The target was a DUF4128 domain-containing protein from Hyphomicrobiales, or possibly one domain of it. The site comprised one face of a helix, the proline-rich loop that follows it, and a short stretch of a distant strand.

Target sequence: MPASGINGKIGDALEGHLVAFVTDRALPVYWLNKTGPSPTPPTYLETSLTRNNTRPTAFRTDTLKGLFQISVRSPLGVGNNPADEIADALVTLYARGTWITRDGITVRVANSWAAGPFKDDTRWHVPVIVDWFVQNNL

The starting binder, an 84-residue helical minibinder: SDLDEEIEEMEDFLDNMEKNKDRPFQKMKDNFEQQALQSPLSGEEKAEYREQAAQLIQYNRDKFFDYRDDKKKQLEEKKAARAS

Predicted structure:
């Protein structure tokens, strides 16, 4: 269901931009606080969204901004693994200067990068961080 | 023209989405089934696992269709702009 409020529309835009990429690769995604089955597939993505309101400047209305994180998780012990390749492709998909227009708003990407990888008991993790903003859409 | 190119690219993108609306989700289902088969879960736990996997896959599929519908709407807006 498409969202009706600005915060939901931002999530829809950011997630929507990802959906064709993950579908083409048959990559399951545990979207924004969605509970899913455990155990997980060997390779999967997980998303999260952080939003911050900024105060209006003297000459502009509100700028909404935040981070969209796409966590790429893959099996331990495989060396140069698909997580790094997926992460690199995601940074390209959300390259600096990308405009994502949906539901009457435009979410713009200020920057994206793959953060330092880490592991837990079961998975290798590569977080991809997307620094986004939406200007003055009141 | 730039608008003609944008429309053609969007049409090609949507055509690819329509061609891929079923098989990738079946592949996801197969992947979750392999995880269930390889797991130490009980029969009851496997049944619940399969239901949760189906719900997650359907949620992913719903997002796919929502995105496709939005792209179709944007395409129609671009075509209308070209015609005027």
């Amino acid at each position: 269901m498409p969202a009706s409020g600005i915060n939901g529309k931002i999530g829809d835009a950011l997630e929507g931009h990802l959906v064709a990429f993950v579908t083409d690769r048959a990559l399951p995604v545990y979207w924004l606080n969605k509970t899913g089955p455990s155990p997980t597939p060997p390779t999967y993505l997980e998303t999260s969204l952080t939003r911050n309101n900024t105060r209006p400047t003297a000459f502009r209305t509100d700028t909404l901004k935040g981070l969209f994180q796409i966590s790429v998780r893959s099996p331990l012990g495989v060396g140069n693994n698909p997580a790094d390749e997926i992460a690199d492709a995601l940074v390209t998909l959300y390259a600096r200067g990308t405009w994502i227009t949906r539901d009457g708003i435009t979410v713009r990407v200020a920057n994206s990068w793959a953060a330092g990888p880490f592991k837990d008991d079961t998975r290798w993790h590569v977080p991809v961080i997307v620094d986004w903003f939406v200007q003055n859409n009141l | 023209s730039d608008l003609d190119e944008e429309i053609e690219e969007m049409e090609d993108f949507l055509d690819n989405m329509e061609k891929n609306k079923d098989r990738p989700f079946q592949k996801m289902k197969d992947n979750f089934e392999q995880q269930a088969l390889q797991s130490p879960l009980s029969g009851e736990e496997k049944a619940e696992y399969r239901e949760q996997a189906a719900q997650l896959i359907q949620y992913n599929r719903d997002k796919f269709f929502d995105y496709r519908d939005d792209k179709k709407k944007q395409l129609e807006e671009k075509k209308a702009a070209r015609a005027s």

All structures and changes in binding described here were computed, not measured. Each mutant was compared with the template, the best design up to that point.

## Asn31Ile

Put simply, Asn31Ile was predicted to make the binder stick more tightly. In the binder's first helix, asparagine had only grazed target Ala26, whereas isoleucine packed against target Pro28 and Pro41. Proline rings offer nonpolar surface and no hydrogen-bond donor, which probably favored a hydrocarbon over an amide. This mutant became the template.

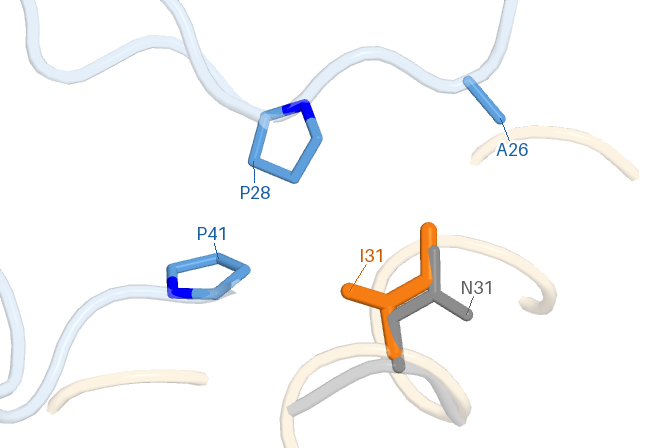
Asn31Ile beside target Ala26, Pro28 and Pro41, with the old side chain gray, the new one orange and target residues blue. The close-ups each come from a single predicted structure, whose polar contacts are dashed; the discussion ignores those that don't recur across predictions.

## Tyr67Arg

Introduced into the template, Tyr67Arg produced a large predicted loss in binding. The tyrosine, in the binder's second helix, had lain against Gly16 and Val19 of the target helix. The mutant could not be placed reliably, so its contacts were unknown. Glycine leaves a flat patch that presumably suited a ring better than a flexible, charged chain.

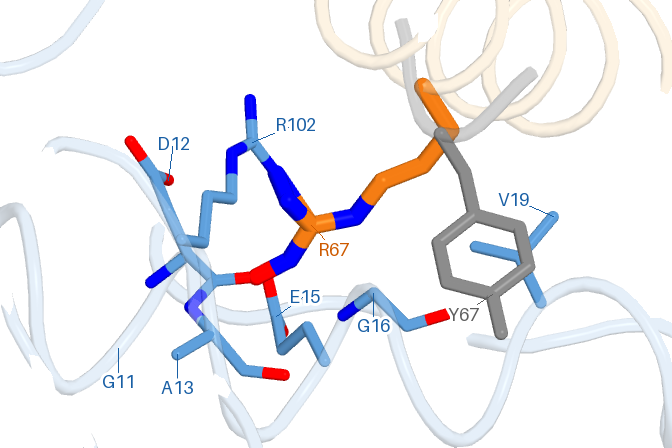
Tyr67Arg with nearby target residues, including Glu15, Gly16, Val19 and Arg102.

## Pro24Val

With Pro24Val, modelled binding dropped. Valine kept the first-helix proline's contact with target Thr23 and added target Ala26. However, binder Phe25 lost target Thr23, and binder Gln74 lost its hydrogen bond to the backbone of target Thr101. The new contact apparently did not make up for disturbances elsewhere.

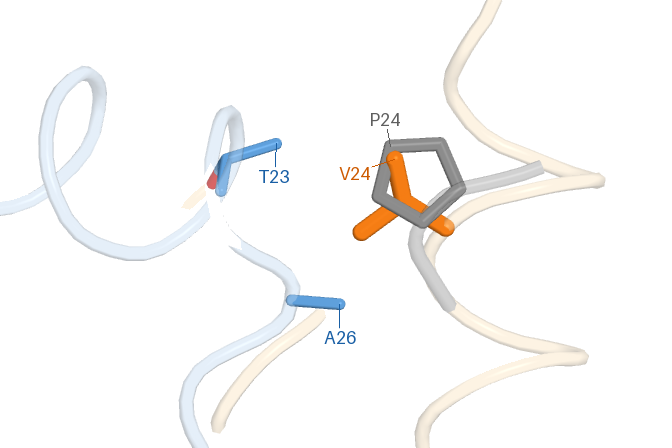
Pro24Val beside target Thr23 and Ala26.

## Pro24Tyr

The Pro24Tyr change also hurt predicted binding. The larger ring reached target Asp24 as well as Thr23, but binder Phe25 again lost target Thr23, and binder Met28 lost target Ala26. Tyrosine seemed to gain its reach at its neighbors' expense.

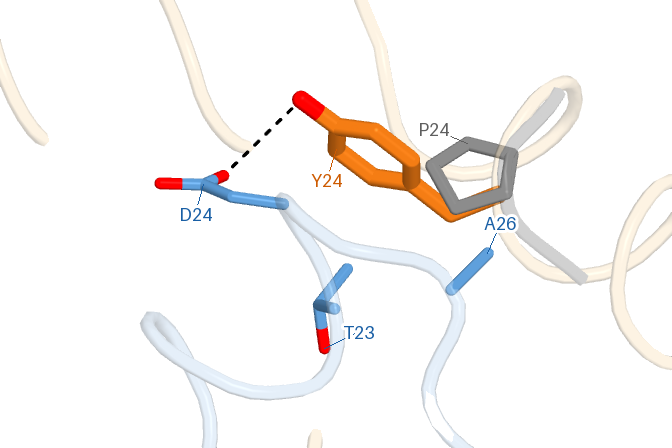
Pro24Tyr beside target Thr23, Asp24 and Ala26.

## Pro24Leu

Predicted affinity for Pro24Leu was essentially unaltered. Like tyrosine, leucine touched target Thr23 and Asp24, while gains and losses elsewhere appeared to cancel. Unlike either earlier replacement, it left binder Phe25 on target Thr23, which may explain why it was tolerated. The template kept proline.

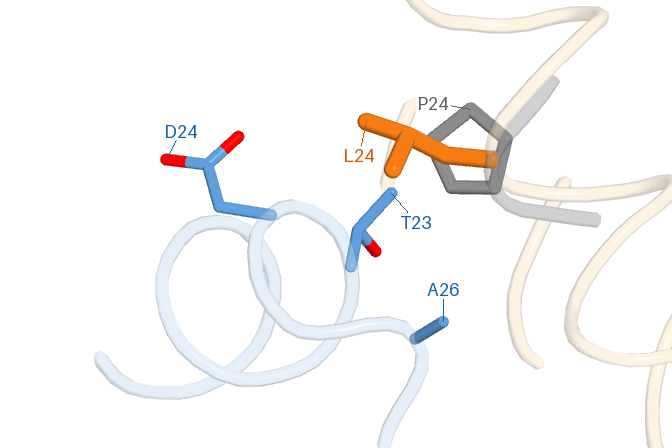
Pro24Leu beside target Thr23, Asp24 and Ala26.

## Tyr59Ile

Tyr59Ile left the modelled binder sticking about as well as before. From the second helix, isoleucine packed on target Trp31 and Lys34 just as tyrosine had. Nonpolar bulk appeared sufficient here, without a ring or hydroxyl. The substitution was not kept.

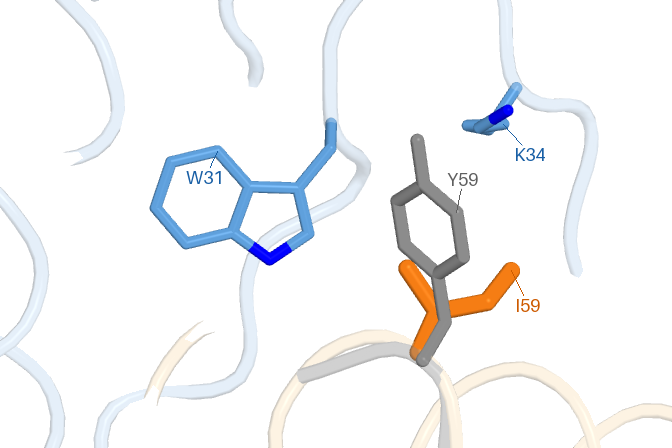
Tyr59Ile beside target Trp31 and Lys34.

## Asn20Lys

In the template, Asn20Lys produced a gain in predicted binding. The first-helix asparagine had only brushed target Thr23 and Asp24. Lysine, longer and positively charged, packed against that aspartate and formed a salt bridge with it, the likeliest source of the gain. Among other shifts, binder Ser39 met target Pro39, and binder Asn60 traded a hydrogen bond to target Trp31 for one to Thr23. This mutant, carrying Lys20 and Ile31, became the template.

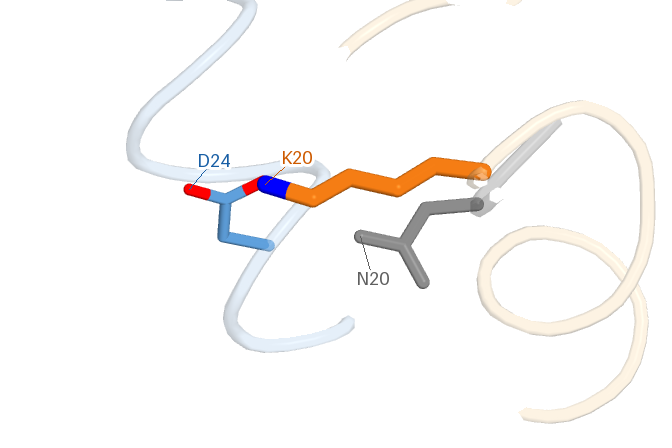
Asn20Lys beside target Asp24.

## Lys73Arg

With Lys73Arg, computed binding held steady. Neither side chain made lasting contact with the target from this second-helix position, and the charge was conserved. Lysine stayed.

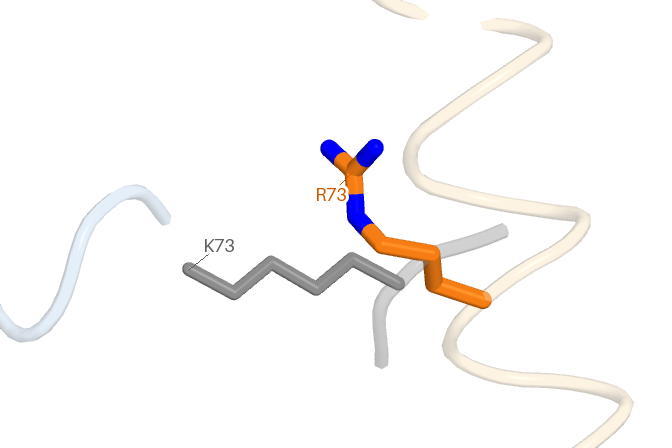
Lys73Arg, with no target residue close enough to be drawn.

## Tyr49Trp

The Tyr49Trp change hurt modelled binding. In the second helix, tyrosine had packed along target Pro37, Ser38 and Pro39 and hydrogen-bonded to the Pro39 backbone. Tryptophan kept that bond but no longer packed on Pro39, and neither did binder Gln35 or Ser39. Binder Ile31 also lost target Pro28. Although binder Gln35 gained a hydrogen bond to the target Thr40 backbone, the bulkier ring seemed to loosen the fit around the loop.

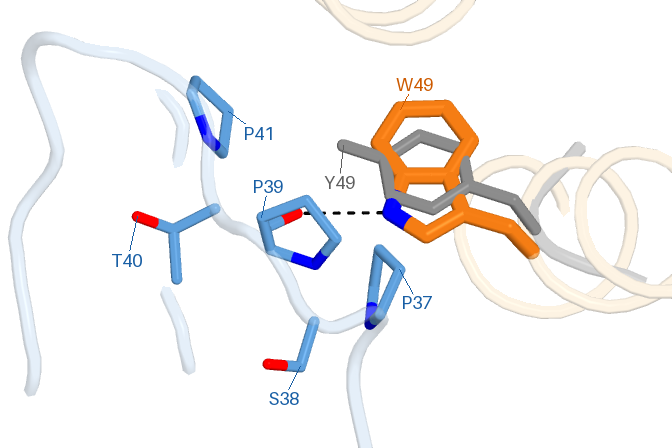
Tyr49Trp beside the target loop from Pro37 to Pro41.

## Phe64Gln

Computed affinity for Phe64Gln was about the same. The second-helix phenylalanine had covered target Ala20 and Thr23. Glutamine gave up Ala20 but both packed on Thr23 and hydrogen-bonded to it. Threonine, with its methyl and hydroxyl, can accommodate either chemistry, so the trade was plausibly even. Phenylalanine was retained.

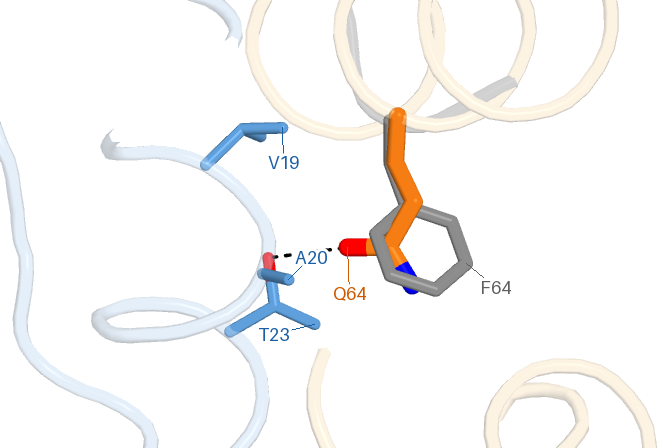
Phe64Gln beside target Val19, Ala20 and Thr23.

## Gln52Gly

Gln52Gly was predicted to leave the binder holding on much as before. Glutamine had packed on target Pro37 from the second helix, and glycine hardly reached it. That contact probably contributed little, perhaps because binder Phe32 and Tyr49 also covered this proline. The template was unchanged.

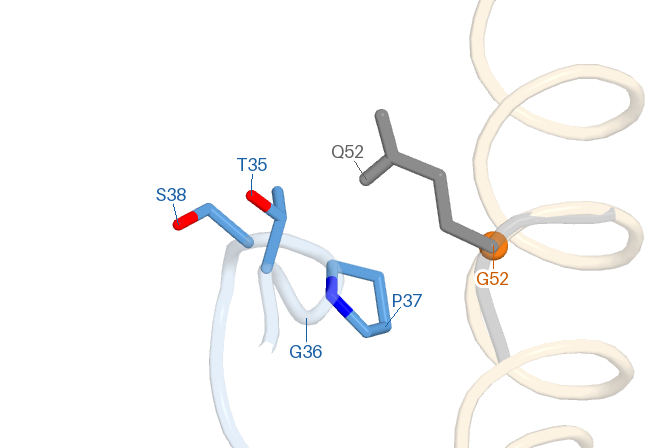
Gln52Gly beside the target loop from Thr35 to Ser38.

## Leu56Tyr

Placed in the template, Leu56Tyr produced a loss in computed binding. The second-helix leucine had rested on target Tyr30 and Lys34. Tyrosine left both, instead packing on target Pro37 and hydrogen-bonding to the target Val29 backbone. Binder Asn60 exchanged its packing on target Trp31 for a hydrogen bond, and binder Ser39 lost target Pro39. The rigid ring may have been awkward to accommodate despite its new contacts.

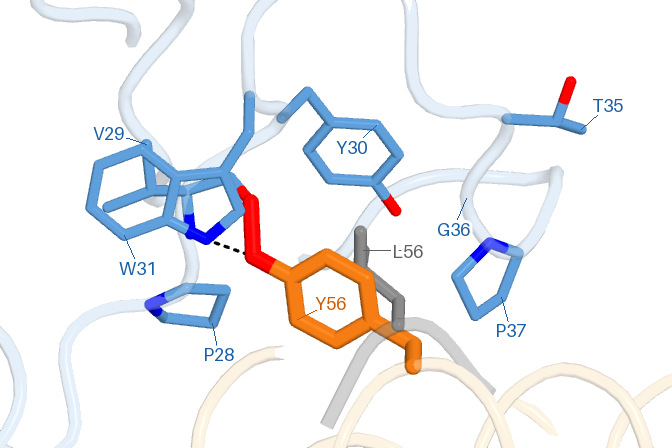
Leu56Tyr among target Val29, Tyr30, Trp31 and Pro37.

## Lys27Met

With Lys27Met, modelled binding held level. Both side chains packed on target Ala26 from the first helix, suggesting that the contact used the nonpolar length of the chain and did not need the charge. Lysine remained.

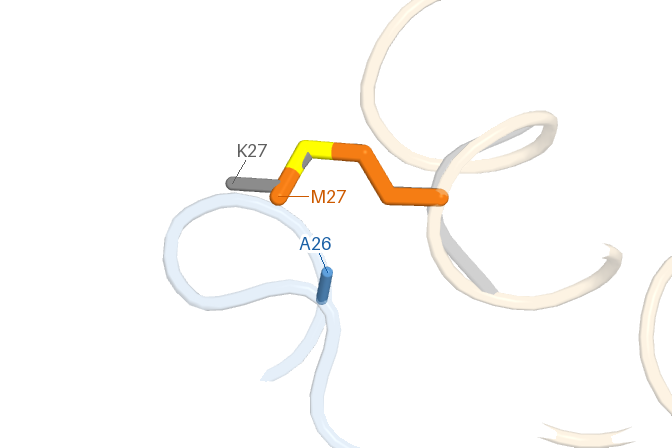
Lys27Met beside target Ala26.

## Asn60Phe

The Asn60Phe change badly hurt predicted binding. In the middle of the second helix, asparagine had hydrogen-bonded to target Thr23 and packed on target Trp31. No trustworthy complex emerged for the mutant. Phenylalanine could not supply that hydrogen bond and was probably too large for the space.

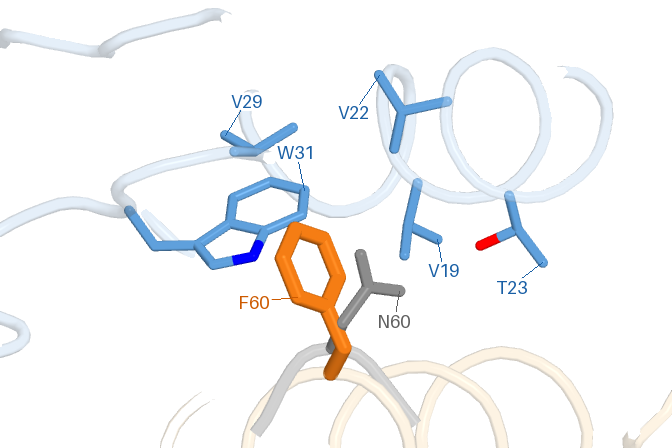
Asn60Phe, laid onto the template's pose, among target Val19, Val22, Thr23, Val29 and Trp31.

## Leu56Ile

Predicted affinity for Leu56Ile was compromised. Isoleucine kept target Tyr30 and Lys34 and added Gly36, but binder Ile31 lost target Pro28. Binder Asn60 lost its hydrogen bond to target Thr23 and its packing on Trp31, bonding instead to Trp31 and the Val29 backbone. Branching closer to the backbone may have unsettled this neighbor, one helical turn away.

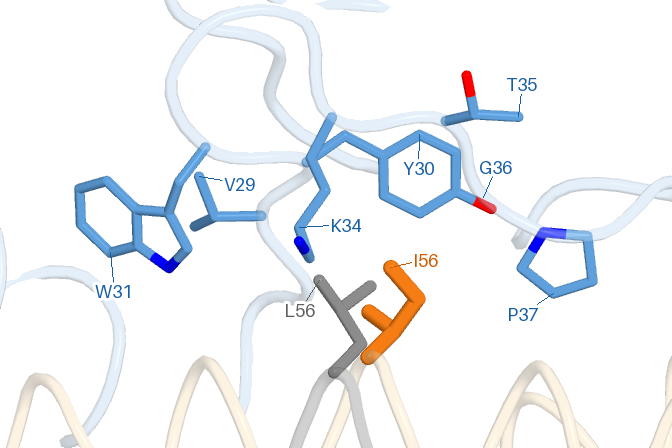
Leu56Ile among target Tyr30, Trp31, Lys34 and Gly36.

## Ile31Asn

Put plainly, Ile31Asn made the modelled binder stick much less tightly. The restored asparagine only skimmed target Pro28, Pro41 and Pro42, and binder Ser39 lost target Pro39. Even with binder Lys20 present, nonpolar packing on the prolines appeared important, so isoleucine stayed.

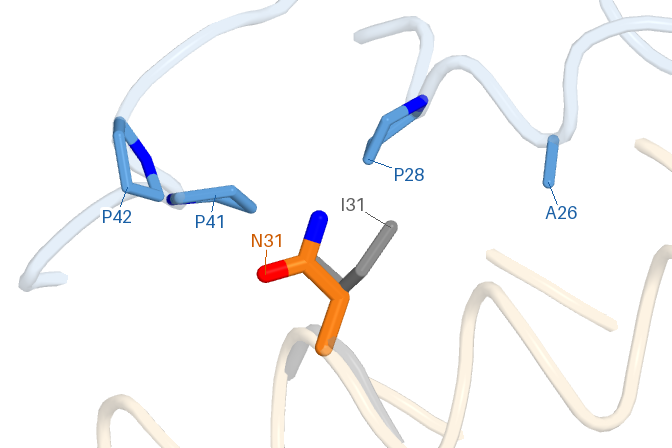
Ile31Asn beside target Ala26, Pro28, Pro41 and Pro42.

## Asp66Asn

Introduced into the template, Asp66Asn produced no net change in predicted binding. Both second-helix residues only grazed target Arg102, so the acid was probably too loosely engaged for its charge to matter. Aspartate was kept.

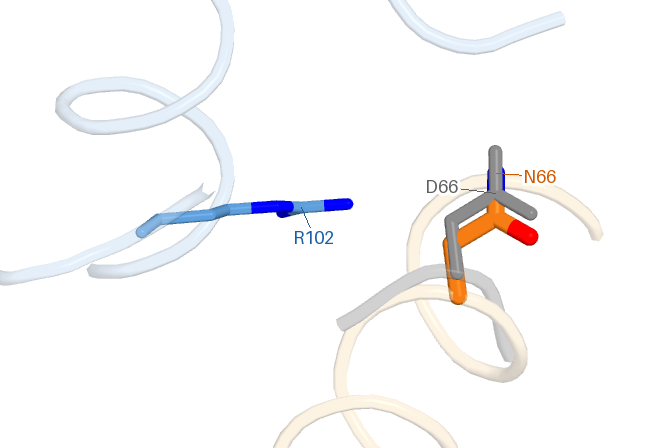
Asp66Asn near target Arg102.

## Gln74Asn

With Gln74Asn, binding held steady in the model. Glutamine, late in the second helix, had hydrogen-bonded to the backbone of target Thr101, while the shorter asparagine made no persistent contact. That peripheral bond seemed to be worth little. The substitution was not carried forward.

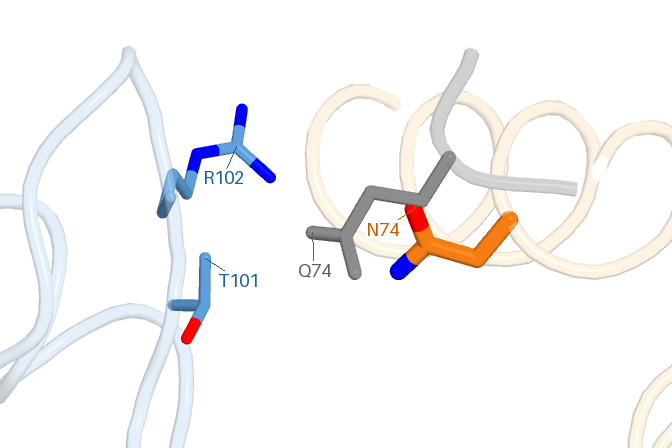
Gln74Asn near target Thr101 and Arg102.

## Leu56Gln

The Leu56Gln change was neutral for predicted binding. Glutamine exchanged leucine's packing for hydrogen bonds to target Lys34 and the Val29 backbone, plus contact with target Pro37, while binder Ser39 lost target Pro39. Unlike tyrosine and isoleucine, it left binder Asn60 packed on target Trp31, hinting that shape mattered more here than polarity. Leucine remained.

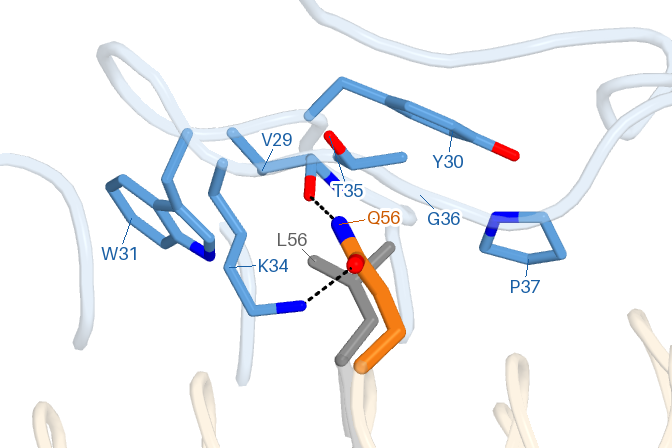
Leu56Gln among target Val29, Tyr30, Lys34 and Pro37.

## What the target favored

The best design carried Asn20Lys and Asn31Ile. It was predicted to bind better than the starting binder, with a confidently modelled interface.

Its sequence: SDLDEEIEEMEDFLDNMEKKKDRPFQKMKDIFEQQALQSPLSGEEKAEYREQAAQLIQYNRDKFFDYRDDKKKQLEEKKAARAS

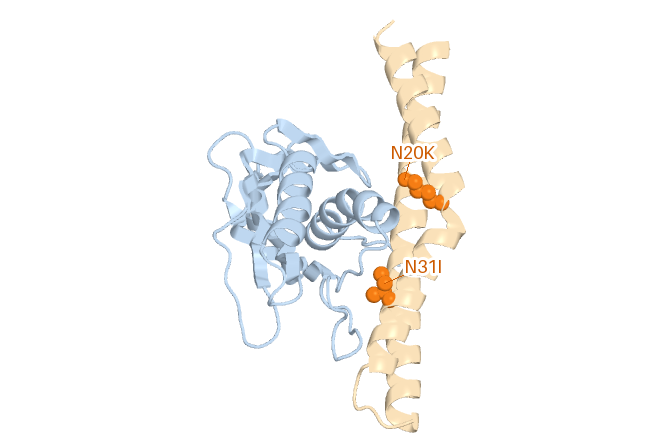
The final complex, with the target pale blue, the binder pale orange and the side chains that differ from the start as orange spheres.

The predictions favored a nonpolar side chain at binder position 31, against target Pro28 and Pro41, and a positive one at position 20, paired with target Asp24. They also favored keeping binder Tyr49 along the proline-rich loop, the small, polar Asn60 between target Thr23 and Trp31, and Tyr67 over target Gly16 and Val19. Binder Phe32, on the loop, and Lys63, salt-bridged to target Glu15, also contributed contacts but were never varied.

Binder position 56 accepted leucine or glutamine, and position 24 proline or leucine, whereas tyrosine or a β-branched residue lowered predicted binding at both. Positions 27, 52, 59, 64, 66, 73 and 74 each tolerated the one alternative tried. Above all, the models argued against asparagine at 31, a bulky ring at 60 and arginine at 67, and more moderately against tryptophan at 49. New contacts often brought no predicted benefit when neighboring residues lost theirs.